# A nanobody at the glycine turn of a bacterial transporter protein

Picture a glycine sitting in a short turn between two strands, with no side chain to cover its backbone. That residue lay at the heart of the site on our target, a bacterial transporter protein, or possibly one domain of it.

The target's sequence: MSYLVATVKQIESCENLHIVAFDYRGQTLRMMSLDLADAIAIGTKVKLTIKPSHIALAKNFEGELSCSNQLQTTIVSITNGELLSAIKLDFLGTLLESIVTLSSSQRMDLRVGEEIVALIKASELSIDEVIND

The starting nanobody: QVQLVESGGALVQPGGSLRLSCAASGFTVSKRDMRWYRQAPGKEREWVAGMNSDEGFQSYEDSVKGRFTISRDDARNTVYLQMNSLKPEDTAVYYCNVNIRRSYWGQGTQVTVSS

Folding the sequences together gives this model.
């Protein structure tokens, strides 16, 4: 699991559906939720979580992508297994992990030190816990 | 052809103030998330402040909250960092950043806080 601490800055609601926007170091992140806890309000600090297999990677692309979260990162390590590649990413000082197929990593010629865009759908981002001071 | 040019760094005494400028070209600052970083000698570059596009939501590293203010002038396509109550630990080269499918940085401006 990858984790990121962020602050709630906007909540849009329609019945039980919520689109929550967060700030992390000037980057907006968006989460879709069908069961937003009452404690979540503007200014709330939360620990966000995402599965590594839900983080896609893009480089040298043009056009538009529907993923709400398009995060500029740098590859800091690549660990290859028999069928999978685990890619550690530096996103504004926080480490994230993406797991892709080995063949995709090789086809993309992923290299340590390379800049790459991490793609996360709003439906794949979730709150792990509220951070109380 | 994205370019960022920082200016305004100087030598100041503790408790002093400075205003840094980041003149941008090749993109519109109000359309992008803008950030200030700093790097002290022998240390890693660290995030200082950020401003979201359009709505201008501001965020700050804990050690500068209440002392530093990020702002922008859309007509001049320029981002500012107002630094008040400066301390010796604020001594660093300050960089402006924007990410547009890759990271763009200026050359930096030196801030030195010393008596």
């Amino acid at each position: 699991m990858s984790y990121l601490v962020a602050t709630v800055k906007q909540i849009e609601s329609c019945e039980n559906l919520h689109i929550v926007a967060f700030d992390y170091r000037g980057q907006t992140l968006r989460m879709m939720s069908l069961d937003l806890a009452d404690a979540i309000a503007i200014g709330t600090k939360v620990k966000l979580t995402i599965k590594p297999s839900h983080i896609a990677l893009a480089k040298n692309f043009e056009g538009e992508l529907s993923c709400s979260n398009q995060l500029q990162t740098t590859i800091v390590s690549i660990t290859n297994g028999e069928l999978l590649s685990a890619i550690k990413l530096d996103f504004l000082g926080t480490l994230l992990e993406s797991i892709v197929t080995l063949s995709s990593s090789q086809r993309m010629d992923l290299r340590v030190g390379e800049e790459i865009v991490a793609l996360i759908k709003a439906s794949e981002l979730s709150i792990d816990e509220v951070i109380n001071d | 052809q994205v370019q960022l040019v920082e200016s305004g760094g100087a030598l100041v005494q503790p408790g002093g103030s400075l205003r840094l400028s980041c003149a941008a070209s090749g993109f519109t600052v109000s359309k992008r998330d803008m950030r200030w970083y700093r790097q002290a000698p022998g240390k890693e570059r660290e995030w200082v402040a950020g401003m979201n596009s359009d709505e201008g939501f501001q965020s700050y590293e804990d050690s500068v909250k209440g002392r530093f203010t990020i702002s922008r002038d859309d007509a001049r396509n320029t981002v500012y960092l107002q630094m008040n109550s400066l301390k010796p630990e604020d001594t660093a080269v300050y960089y402006c950043n924007v990410n547009i499918r890759r990271s763009y940085w200026g050359q930096g401006t030196q801030v030195t806080v010393s008596s």

Every structure and every shift in binding described here was computed from modelled interfaces, not measured. Residues are numbered sequentially along each chain, not by an antibody scheme.

The glycine was the target's G26, flanked by R25 and Q27. The nanobody met this turn with CDR1, CDR2 and framework residue W47, while CDR3 reached the target's F61, Q72 and E115.

## Around the turn

We began with N52V in the binder's CDR2, which ranked far lower than the starting design. N52 had hydrogen-bonded to the target's K9 and D23 and to the backbone of G26. With valine, no reliable pose emerged. Its side chain cannot form hydrogen bonds, which probably explains the loss.

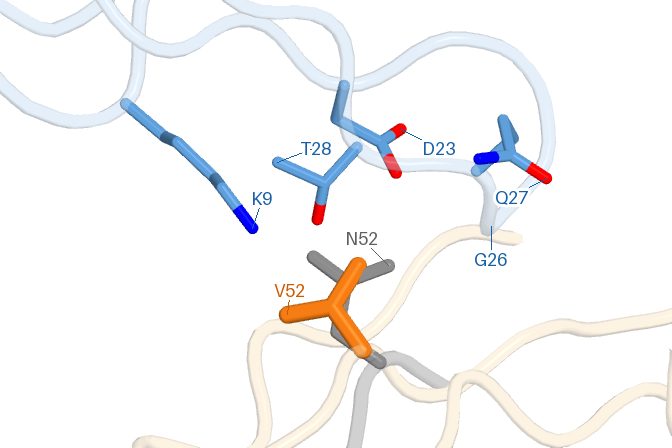
N52V beside target K9, D23 and G26, with the old side chain gray, the new one orange and target residues blue. Only one of the repeated predictions is pictured each time, with dashes for its possible hydrogen bonds; the description keeps to bonds found in a majority of the models.

The second trial paired R35M in CDR1 with F57Y in CDR2, and was predicted to bind much more weakly. The binder's R35 had bonded to the backbone of target R25 and leaned on L92, while its F57 rested against target K9 and D23. The variant could not be placed with confidence, so neither change could be singled out.

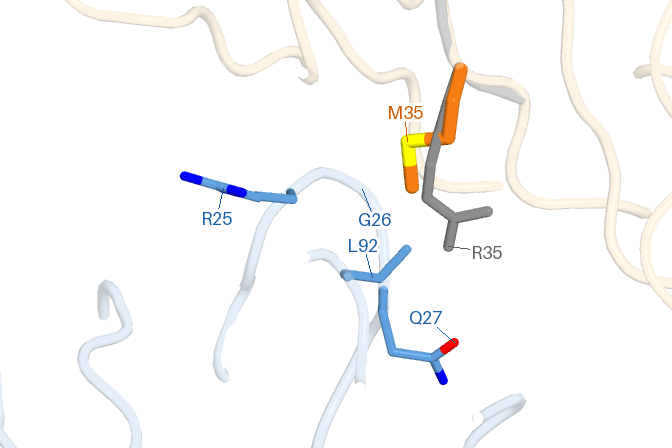
R35M, laid onto the earlier design's pose, near target R25, Q27 and L92.

Next came R35K, which outperformed the starting design in silico and became the running best. Lysine gave up the bond to the target's R25 backbone and lay against G26, Q27 and L92. The binder's D33 gained contact with target Q27 and a hydrogen bond to T28, although CDR3 lost bonds to target F61, G63 and Q72. Perhaps the slimmer side chain, still positive, let CDR1 settle closer to the turn.

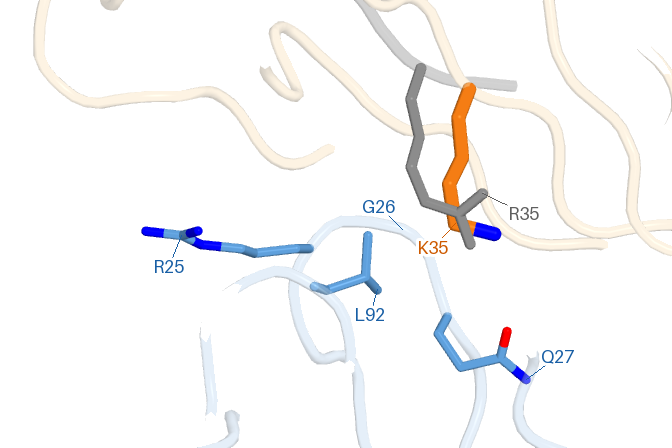
R35K with target R25, G26, Q27 and L92.

## The CDR3 edge

With K35 carried forward, S103T in CDR3 ranked far lower. The serine had by now only grazed the target's Q72 and E115. Threonine hydrogen-bonded to E115, and binder D54 gained a salt bridge to target K9, but binder R101 came off target F61. That lost packing may have outweighed the new polar contacts.

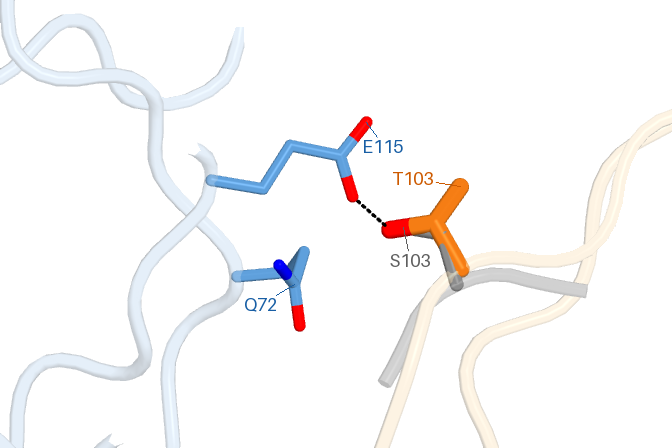
S103T beside target Q72 and E115.

Combining G50N in CDR2 with R101L in CDR3 gave a design that underperformed badly in silico. The binder's G50 had just brushed target G26, and its R101 had lain against target F61. No dependable complex was predicted. Crowding at the turn or the loss of arginine's long reach could each have contributed.

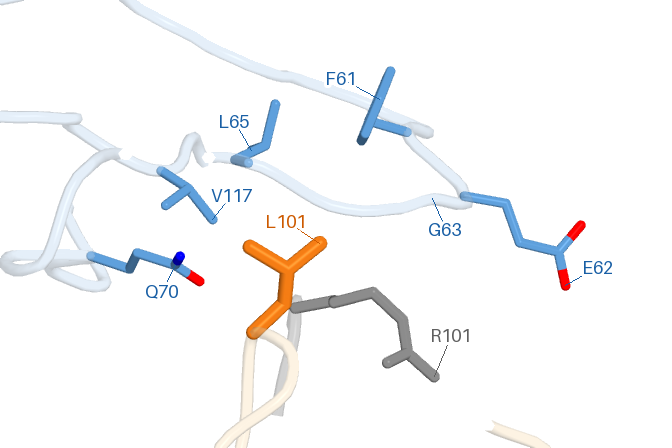
R101L among target residues including F61, G63 and V117.

## CDR1 and CDR2 along the strands

S59D, in CDR2, was predicted to bind far more weakly than the running best. The serine had hydrogen-bonded to the target's D23 and the backbone of G26, and the aspartate variant found no convincing pose. In this setting, at least, trading a hydrogen-bond donor for a negative charge beside D23 seemed costly.

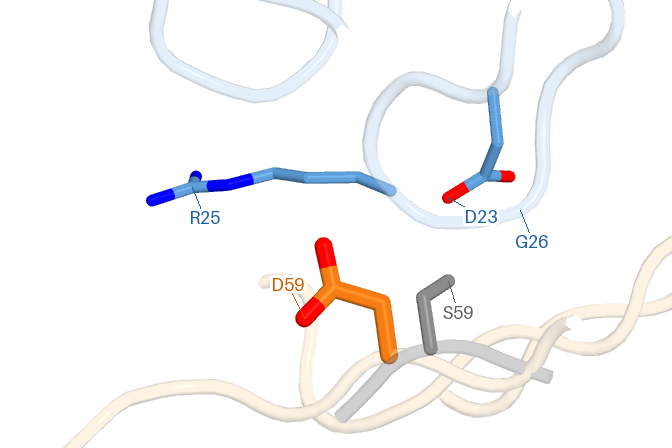
S59D near target D23, R25 and G26.

Then D33S and M51I went in together, and the design ranked far lower. Binder D33 had fitted along target G26, Q27 and T28, bonding to both the side chain and backbone of T28, whereas binder M51 hardly met G26. The new pose was uncertain. D33 had more contacts to lose, but isoleucine could also have disturbed CDR2.

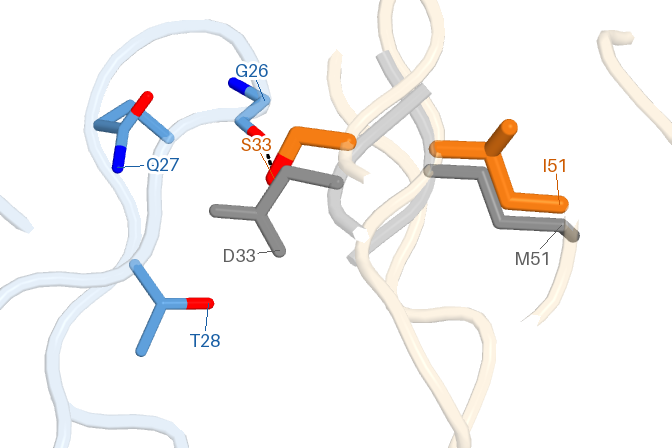
D33S and M51I with target G26, Q27 and T28.

For K35H with N52F, predicted binding was much weaker. Binder K35 had lain against target G26, Q27 and L92, and binder N52 had bonded to target K9, D23 and the G26 backbone. With rings at both positions, no trustworthy arrangement appeared. Either ring might have fitted poorly, and phenylalanine could not replace those bonds.

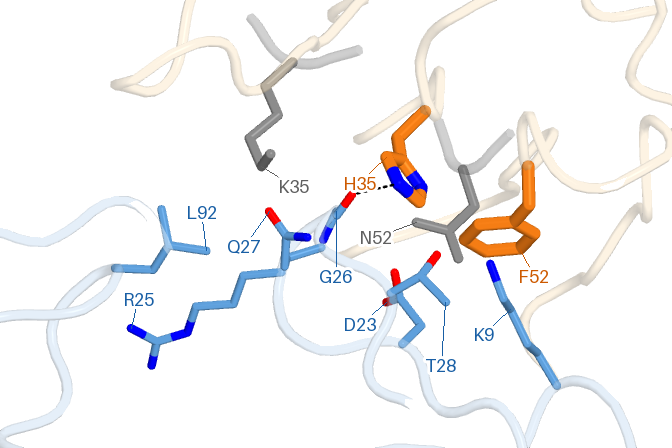
N52F and K35H near target K9, D23, G26, Q27 and L92.

G50S, on its own, underperformed by a wide margin in silico. Glycine had skimmed target G26, and serine did little more at R25 and G26. But consider the neighbours: binder D33 lost its packing against target G26 and Q27 and its bond to the T28 backbone. New links from binder N52, D54 and S103 to target T28, K9 and E115, respectively, did not compensate. Even a small side chain here apparently shifted the nanobody on the turn.

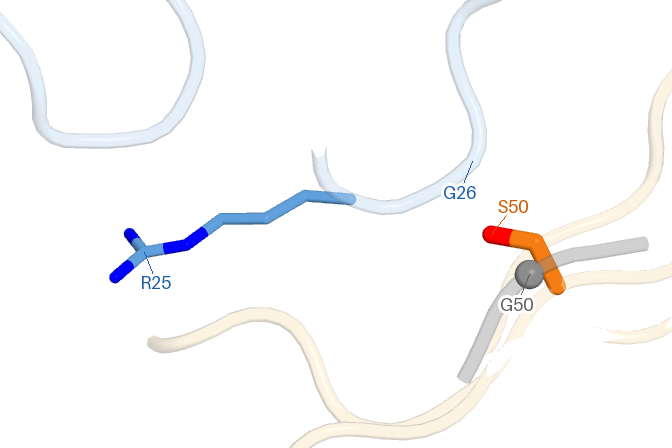
G50S facing target R25 and G26.

N52S ranked higher, and joined K35 in the running best. Like asparagine, serine hydrogen-bonded to target K9. It lacked the bonds to D23 and the G26 backbone in this model, but nestled against K9 and G26. Meanwhile, binder D33 gained a bond to target Q27, and binder S53 to target T28. Set beside valine, this suggested that the position suited something small and polar.

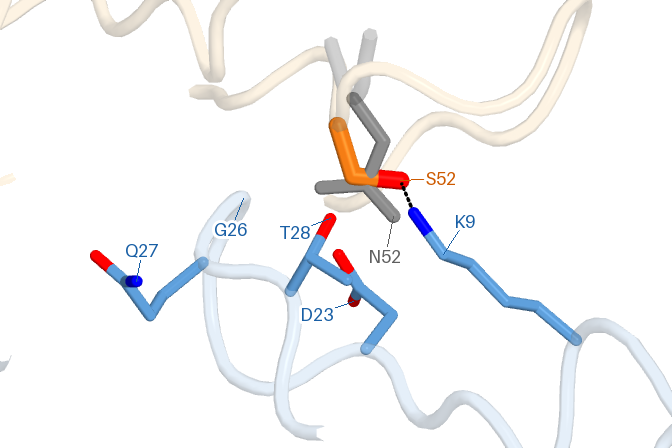
N52S with target K9, D23, G26, Q27 and T28.

The following trial brought Q58P together with S59D. The pair was predicted to bind more tightly, and both changes were kept. Binder position 58 made no lasting target contact before or after. D59 traded serine's bonds to target D23 and G26 for packing against R25 and a bond to its backbone, and binder K35 gained a bond to target Q27.

Remember that S59D alone had ranked far lower, and here the aspartate sat close to the like charge of target D23. Proline may have reshaped the local backbone, or the binder's S52 may have altered the fit. The contacts did not settle which.

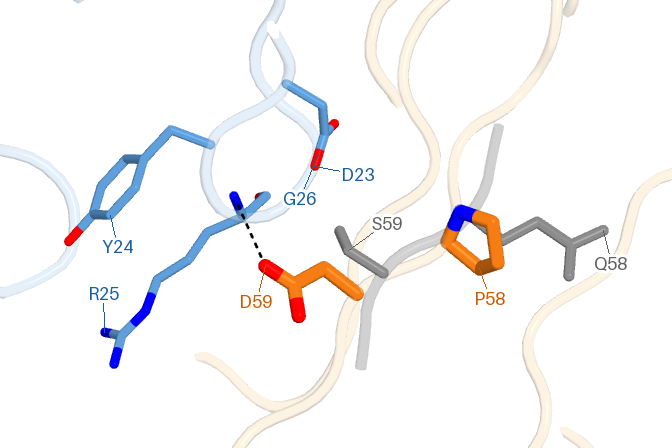
S59D and Q58P near target D23, Y24, R25 and G26.

Against this new running best, G50A ranked far lower. The glycine had only lightly touched target R25 and G26, yet an added methyl group left no credible pose. As with serine, the likely reason was a lack of room.

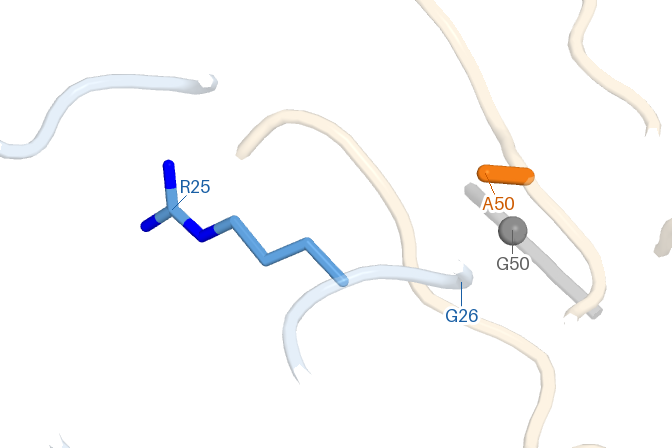
G50A opposite target R25 and G26.

When G50A was paired with F57L, the design underperformed heavily in silico. Binder F57 had covered target T7, K9 and D23, with binder G50 just reaching the turn, and the variant's placement was unresolved. Since G50A had been so damaging alone, we learned little about leucine.

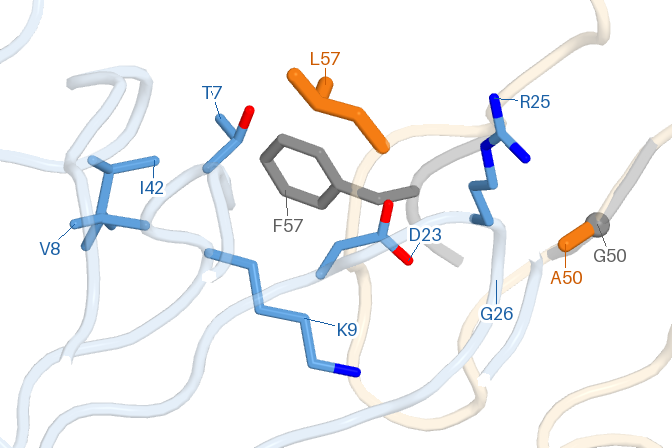
F57L and G50A, laid onto the earlier design's pose, with target T7, K9, D23, R25 and G26.

F57W ranked about level with the running best, so phenylalanine stayed. Tryptophan covered the same target residues, T7, K9 and D23, and extended to I42, while binder D54 gained a salt bridge to target R30. This surface seemed to accept a larger ring without rewarding it.

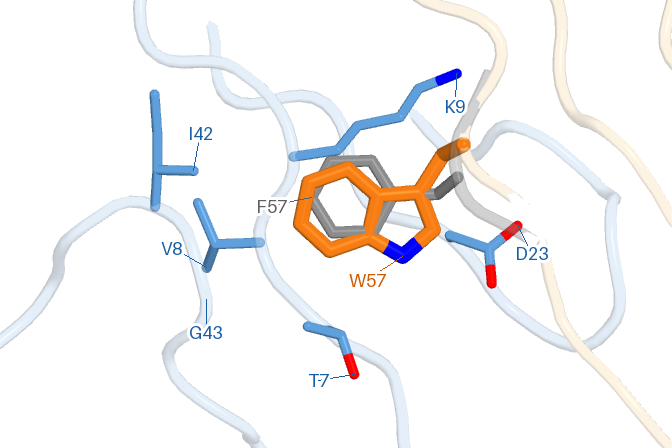
F57W against target T7, K9, D23 and I42.

K35T with S103D was predicted to bind much more weakly. Binder K35 had bonded to target Q27 and rested on Q27 and L92, while binder S103 sat at the fringe of target Q72 and E115. The variant had no well-defined pose. Threonine may have been too short, or aspartate repelled by E115, but the trial could not separate these ideas.

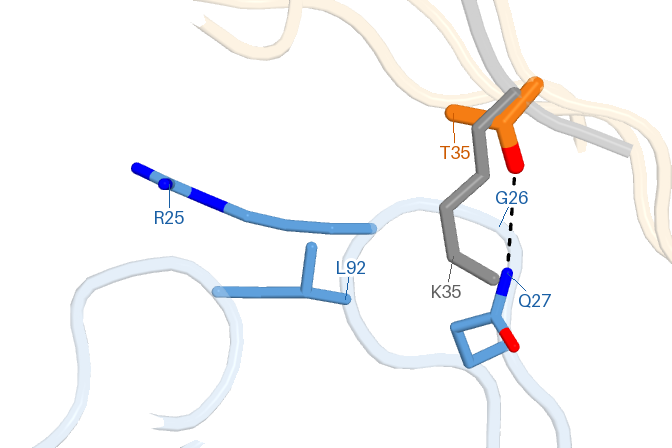
K35T near target R25, G26, Q27 and L92.

## The whole interface

The best design overall carried R35K, N52S, Q58P and S59D. It ranked far higher than the start, and its interface was predicted with confidence.

Its sequence: QVQLVESGGALVQPGGSLRLSCAASGFTVSKRDMKWYRQAPGKEREWVAGMSSDEGFPDYEDSVKGRFTISRDDARNTVYLQMNSLKPEDTAVYYCNVNIRRSYWGQGTQVTVSS

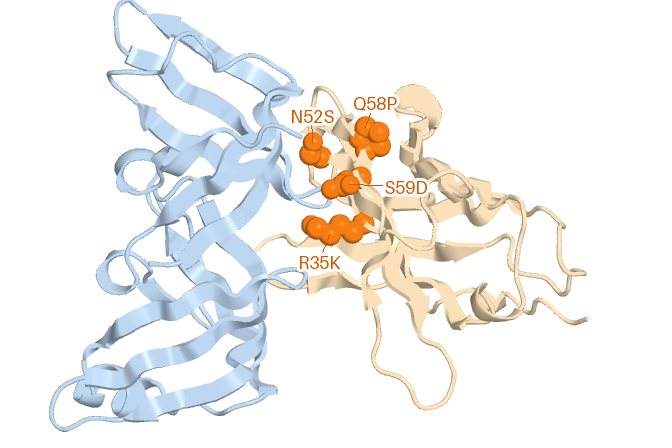
The final complex, with the target pale blue, the binder pale orange and the side chains that differ from the start as orange spheres.

So what did this target want? The predictions favored a close fit around its glycine turn. In CDR1, that meant aspartate at 33, bonding to target Q27 and T28, and lysine at 35, reaching target Q27 and L92. In CDR2, it meant glycine at 50 and a small polar serine at 52, which bonded to target K9 and D23 in the final model. At binder position 57, phenylalanine and tryptophan served about equally. Aspartate at 59 was favored only alongside the binder's P58 and S52.

Around that core, binder W47 held target R25 and L92, binder N99 met target Q72, and binder R101 lay on target F61 with a salt bridge to E64. None of these was changed alone, so their requirements remained open.

The predictions argued against even a small side chain at binder position 50, against valine at 52 and against threonine at 103. They favored leaving the turn room and surrounding it with polar partners, and did not reward new bonds that came at the expense of existing packing.